# Side chain by side chain: a minibinder for a DUF1016 protein

The target, a DUF1016 N-terminal domain-containing protein from Eubacteriales: MRQFYCTFLIRDTLCPELSWSHYRVLMRINDEQARRFYMEECAKAAWSVRQLERQINTMYYQRILASQDKNG

The starting minibinder, 87 residues long: DSYYERRKRAQIEVFKDFIRSLVMKYAKKFGGRFRRIKRLVERNIDYVANVMYNRAKEAFLDDENEKDDKKIERLFEREFFNFIAAN

Backbone model:
Amino acid sequence: MRQFYCTFLIRDTLCPELSWSHYRVLMRINDEQARRFYMEECAKAAWSVRQLERQINTMYYQRILASQDKNG
Amino acid sequence: DSYYERRKRAQIEVFKDFIRSLVMKYAKKFGGRFRRIKRLVERNIDYVANVMYNRAKEAFLDDENEKDDKKIERLFEREFFNFIAAN
Repeated sequence: MRQFYCTFLIRDTLCPELSWSHYRVLMRINDEQARRFYMEECAKAAWSVRQLERQINTMYYQRILASQDKNG
Repeated sequence: DSYYERRKRAQIEVFKDFIRSLVMKYAKKFGGRFRRIKRLVERNIDYVANVMYNRAKEAFLDDENEKDDKKIERLFEREFFNFIAAN
């Protein structure tokens, strides 16, 4: 079964809705996996810049990772 | 790699994503030139991202610590279109 490389196509297709303000906020995140997570979640959920900042400041990515380790 | 170099590299990667978003944002304006411009930008993505990174540093030093993101976005769009016009 052939693998489809959706990652490159998703970058080309999903990024158009983010403004410079979103990218400026994302630049503060050093961890590449976290930065990509917030960028993708922000684009999917159409977060405003303020909502993006709030999710980063409340450690949303880390909380999601912790909940994925637990069945509850 | 030093912390500074890793930080700079991360910021340049974000500029690359921003520049790619500009290609898509203006796809209708480009019309039949879209594929050529997208290829031109991808071939030169490191160069354009570094130009914008350096402009960001200059803008913050020369400005009154202005954080008007619309002004800054217009600066980067101008740099983007200047690059396209020169190539």

The site centres on a target helix displaying W20, Y23 and M27, bordered by polar residues such as R24, N30, R35 and R36. The binder meets it with its first and third helices.

All structures and binding effects here come from computation, not experiment. Each design changes the template, meaning the best design so far, and is compared with it.

## The helical face around target W20 and M27

What happens with A10Y and M24R together? Binder A10 only grazes target R35, while binder M24 rests against target P16.

Prediction: The effect is negative, and the binder cannot be placed reliably. Added bulk at position 10 or a new charge at 24 could be responsible.

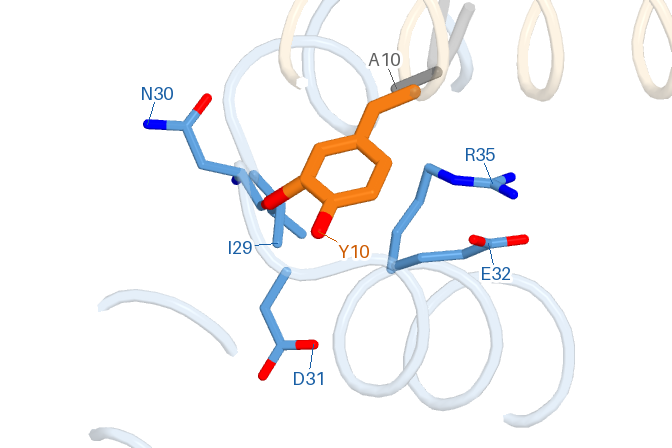
A10Y near target N30 and R35, with the old side chain gray, the new one orange and target residues blue. Here and below, any dashes link polar atoms that lie close in one sampled model; a bond that most other predictions lack is treated as absent in the text.

How does D69W fare? In the third helix, binder D69 touches target W20, hydrogen-bonds to target S21 and forms a salt bridge with target R24.

Prediction: This design is expected to bind more weakly. Its placement is uncertain, but tryptophan cannot form the salt bridge, a plausible cost.

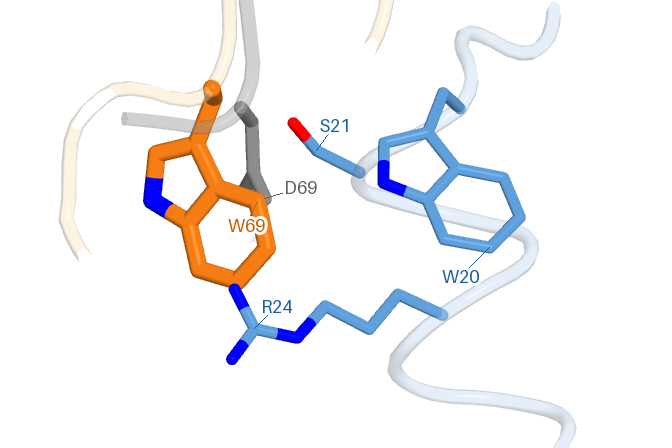
D69W overlaid on the template's pose, beside target W20, S21 and R24.

What about F15M with K25R? Binder F15 lies against target W20 and M27, and binder K25 has no lasting partner.

Prediction: The pair is predicted to improve binding and joins the template. Methionine keeps both of the phenylalanine's contacts, while arginine hydrogen-bonds to the backbone of target L18. Either the flexible nonpolar chain or the added bond may help.

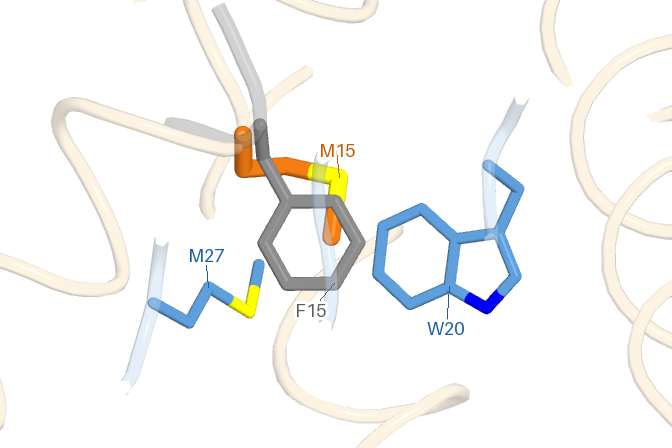
F15M beside target W20 and M27.

What does Q11I do, where the binder's glutamine leans on target M27?

Prediction: It is expected to impair binding. Isoleucine still touches M27, but a salt bridge between binder D17 and target R36 disappears. Perhaps the branched side chain alters how the helix sits.

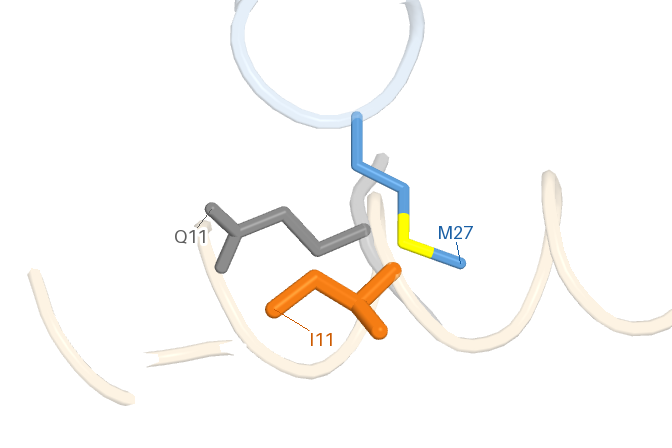
Q11I next to target M27.

What follows from E73D, which shortens a binder glutamate lying against target W20?

Prediction: The effect is strongly negative, and no dependable complex emerges. Since the charge is unchanged, reach may matter, as may aspartate's poorer fit in helices.

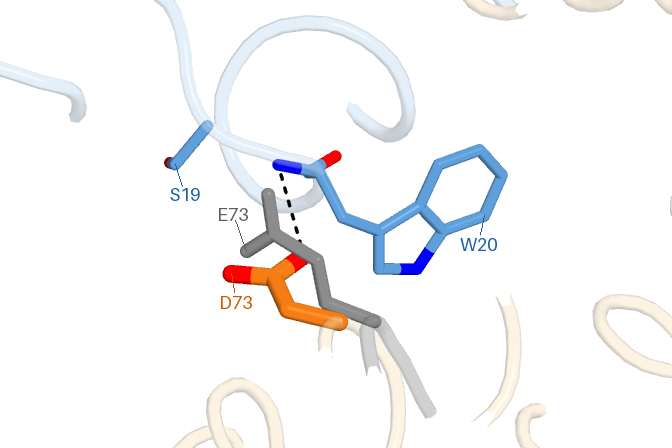
E73D with target S19 and W20.

## The rim of the site and the binder's loop

How does A10L compare? In the current template, the binder's small A10 touches target N30.

Prediction: Leucine is predicted to strengthen binding and is carried forward. It reaches target M27, N30 and R35, and binder R7 gains a hydrogen bond to the M27 backbone. The larger nonpolar chain probably fills space that alanine leaves open.

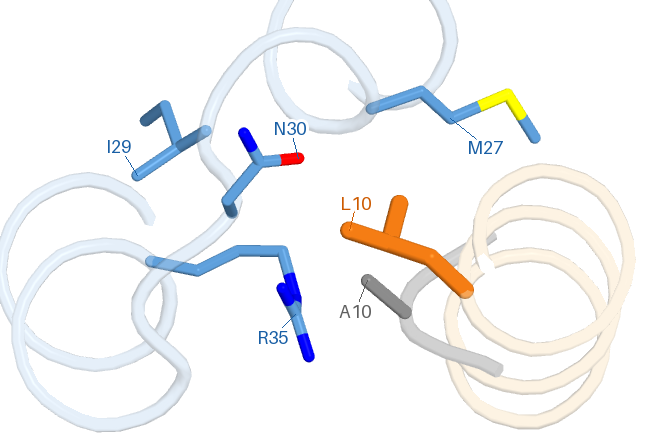
A10L among target M27, I29, N30 and R35.

What if S21K accompanies R25H? Binder S21 touches target Y23. Binder R25 now lies along target E17, forming a salt bridge with it, and bonds to the backbone of target L18.

Prediction: The design is modelled to bind much more weakly, with no trustworthy placement. Histidine lacks arginine's reach and is mostly uncharged, while lysine may crowd Y23.

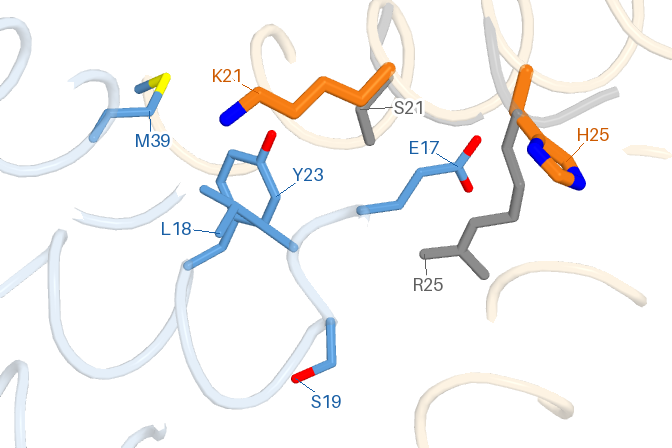
S21K and R25H overlaid on the template's pose, near target E17, L18 and Y23.

And D62L, at a binder loop position with no consistent target contact?

Prediction: This change is expected to weaken binding greatly. Leucine finds no partner either, but the binder shifts: its V14 meets target W20, its L10 leaves target N30, and its S21 leaves target Y23. The aspartate may support the loop's shape, though the contacts do not establish why.

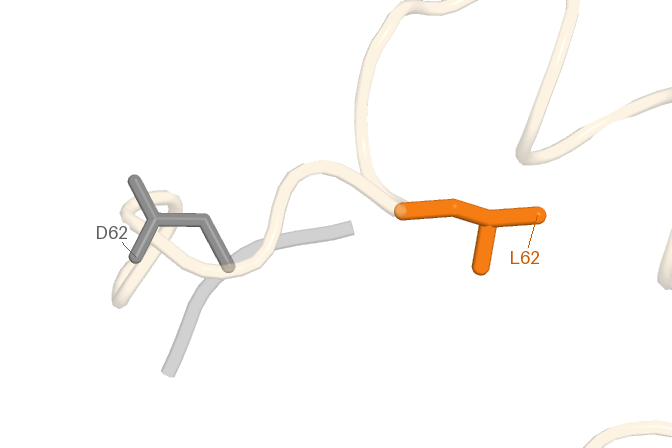
D62L with the old binder overlaid on the new pose and no target residue close enough to draw.

What comes of combining R7K and L10I? Binder R7 bonds to the backbone of target M27, and binder L10 touches target M27, N30 and R35.

Prediction: The effect is about neutral, so the template stays. Lysine makes no persistent contact, and isoleucine keeps only N30. The contacts do not explain this tolerance, which suggests that R7's backbone bond is dispensable.

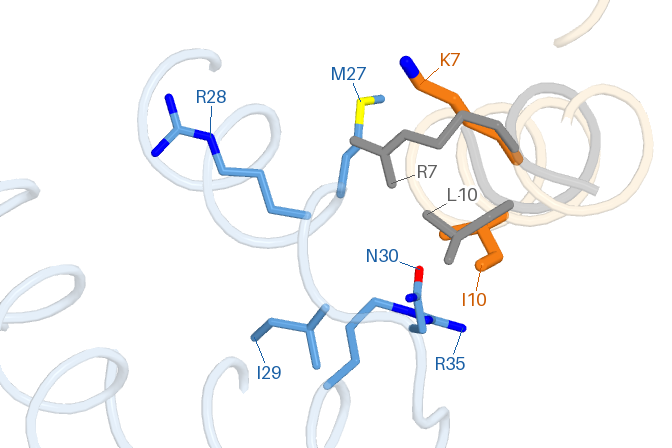
R7K and L10I near target M27, N30 and R35.

## Along target W20, Y23 and M27

How do F18W and E73Y fare together? Binder F18 sits against target W20 and Y23, while binder E73 touches W20 and, in this template, hydrogen-bonds to its backbone.

Prediction: They are expected to impair binding severely, and the complex is poorly defined. Either larger ring might crowd W20. Replacing E73 could also be costly in itself, as E73D suggests.

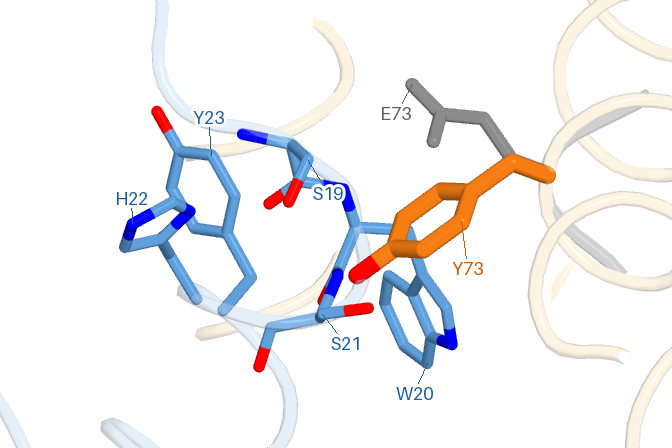
E73Y overlaid on the template's pose, around target S19, W20 and Y23.

What about L10F with F60I? Binder L10 meets target M27, N30 and R35, and F60 in the binder's loop rests on target W20 and M27.

Prediction: The effect is strongly negative, leaving the binder's position unclear. A rigid ring may fit poorly at 10, or isoleucine may cover less surface at 60.

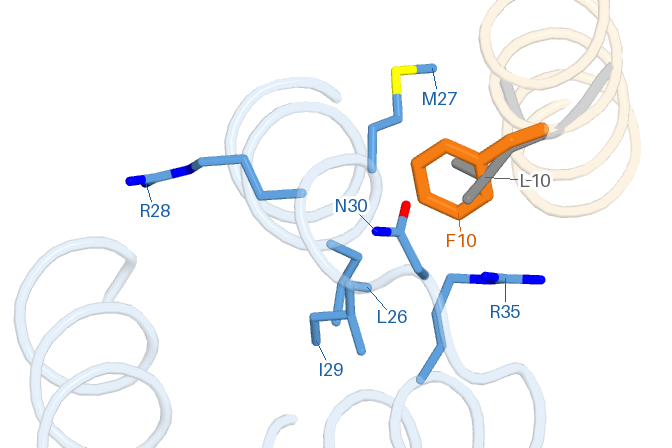
L10F overlaid on the template's pose, near target M27, N30 and R35.

What happens when V14S is paired with R25Y? Binder V14 nestles among target Y23, M27 and R35, and binder R25 engages target E17 and L18.

Prediction: Much weaker binding is expected, and no reliable arrangement appears. Serine puts a hydroxyl in a largely nonpolar spot, and tyrosine removes a positive charge, so either could be at fault.

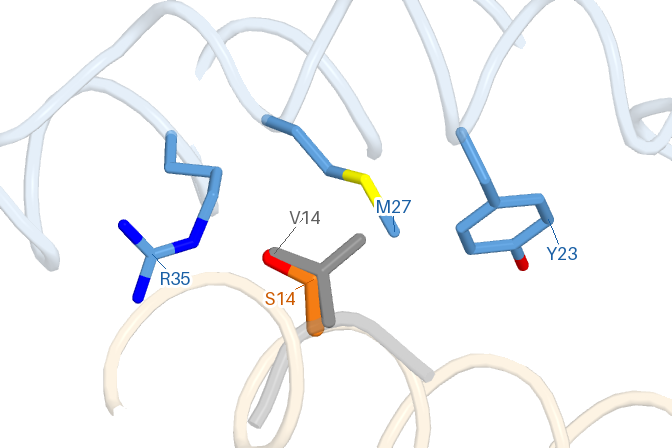
V14S overlaid on the template's pose, among target Y23, M27 and R35.

Does the extra carbon of D17E matter? Binder D17 touches target Y23 and M39 and forms a salt bridge with target R36.

Prediction: It is predicted to weaken binding sharply. Glutamate keeps the Y23 and M39 contacts but loses the bridge, suggesting that the charge must be precisely positioned.

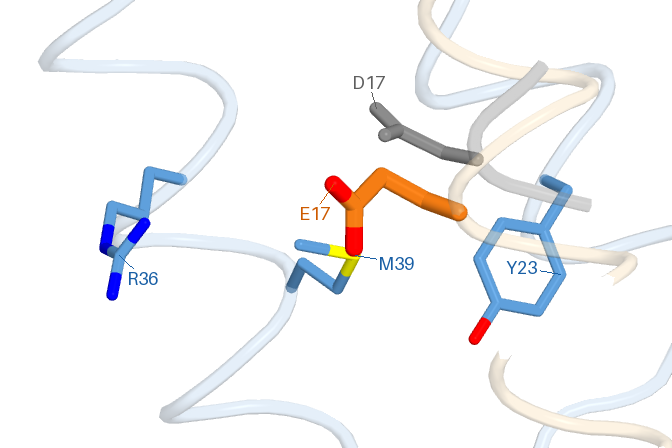
D17E beside target Y23, R36 and M39.

What if two acids become amides, with D17N and E73N? Binder D17 contacts target Y23, R36 and M39, while binder E73 touches target W20 and bonds to its backbone.

Prediction: The effect is heavily negative, with the binding geometry unresolved. Asparagine cannot form a salt bridge at 17 and is shorter than glutamate at 73. Both explanations fit the earlier single changes.

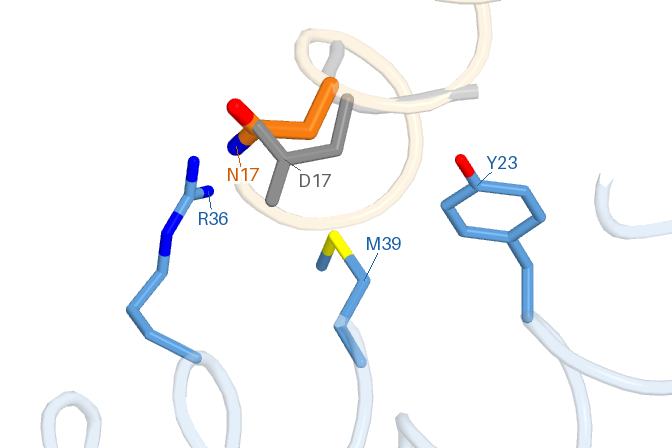
D17N overlaid on the template's pose, with target Y23, R36 and M39.

How does V14L with A59R turn out? Binder V14 contacts target Y23, M27 and R35, whereas A59, in the binder's second helix, has no regular target partner.

Prediction: This design is expected to bind far more weakly. Leucine keeps M27 and R35 but loses Y23, and the arginine stays unengaged. Binder R7 also loses its backbone bond to M27, and binder L10 leaves target N30. Leucine may nudge the helix outward, though an indirect effect of A59R remains possible.

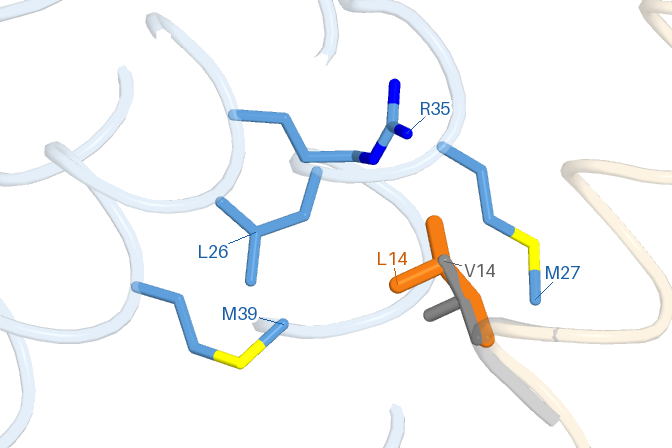
V14L near target M27, R35 and M39, with the old binder overlaid on the new pose.

What do R7W and L10H do together? Binder R7 bonds to the backbone of target M27, and binder L10 lies against target M27, N30 and R35.

Prediction: The pair is predicted to impair binding greatly, and the new contacts cannot be read with confidence. Two rings about one helical turn apart may be hard to accommodate here.

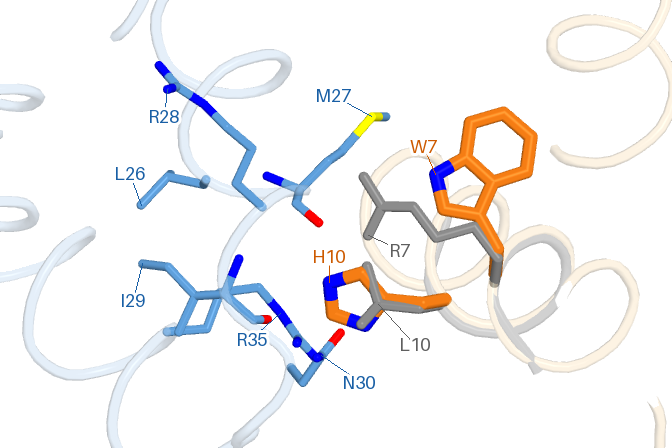
R7W and L10H overlaid on the template's pose, by target M27, N30 and R35.

What about M15I with D63L? Binder M15 now touches only target W20, and D63 in the binder's loop makes no sustained target contact.

Prediction: The design is expected to bind more tightly and becomes the template. Both new side chains touch W20, as does binder V14. Binder E66 meets target R24, while binder L10 leaves target N30. A fuller nonpolar enclosure of W20 probably helps, but neither change can be credited alone.

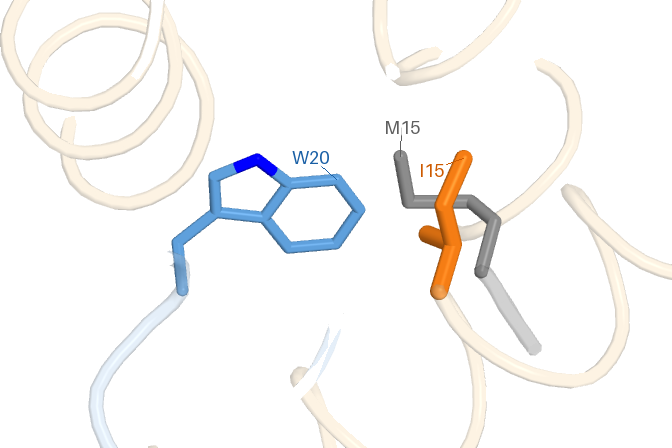
M15I beside target W20.

## The whole interface

The best design overall carries A10L, F15I, K25R and D63L relative to the start: DSYYERRKRLQIEVIKDFIRSLVMRYAKKFGGRFRRIKRLVERNIDYVANVMYNRAKEAFLDLENEKDDKKIERLFEREFFNFIAAN

It is predicted to bind far more tightly than the starting design, and its interface is modelled with confidence.

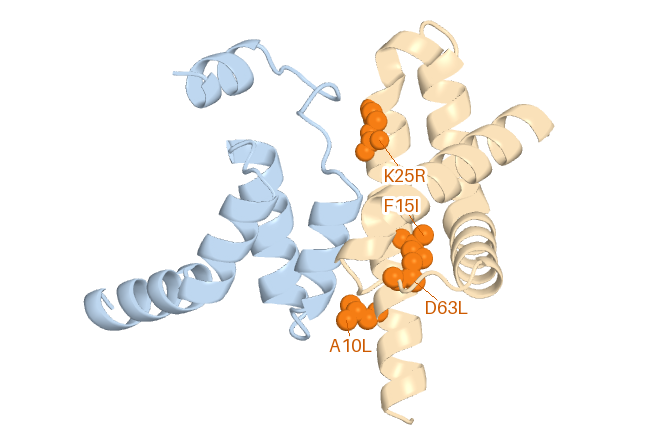
The final complex, with the target pale blue, the binder pale orange and side chains that differ from the start as orange spheres.

The predictions favor a nonpolar cradle for target W20, built from binder V14, I15, F18, L63, I72 and F76. Beside target M27, they favor glutamine at binder position 11 and a medium-sized aliphatic residue at 10, either leucine or, apparently, isoleucine.

Around that core, the favored polar residues have particular lengths. Binder D17 and D69 pair with target R36 and R24, respectively, while binder E73 reaches the backbone of target W20 and binder R25 that of target L18.

The predictions argue against swapping aspartate and glutamate at binder positions 17 and 73, or trading the binder's D62 or D69 for a hydrophobic residue. Rings at binder positions 10 and 25 and replacements for V14 also look unfavorable, although that evidence comes only from paired changes.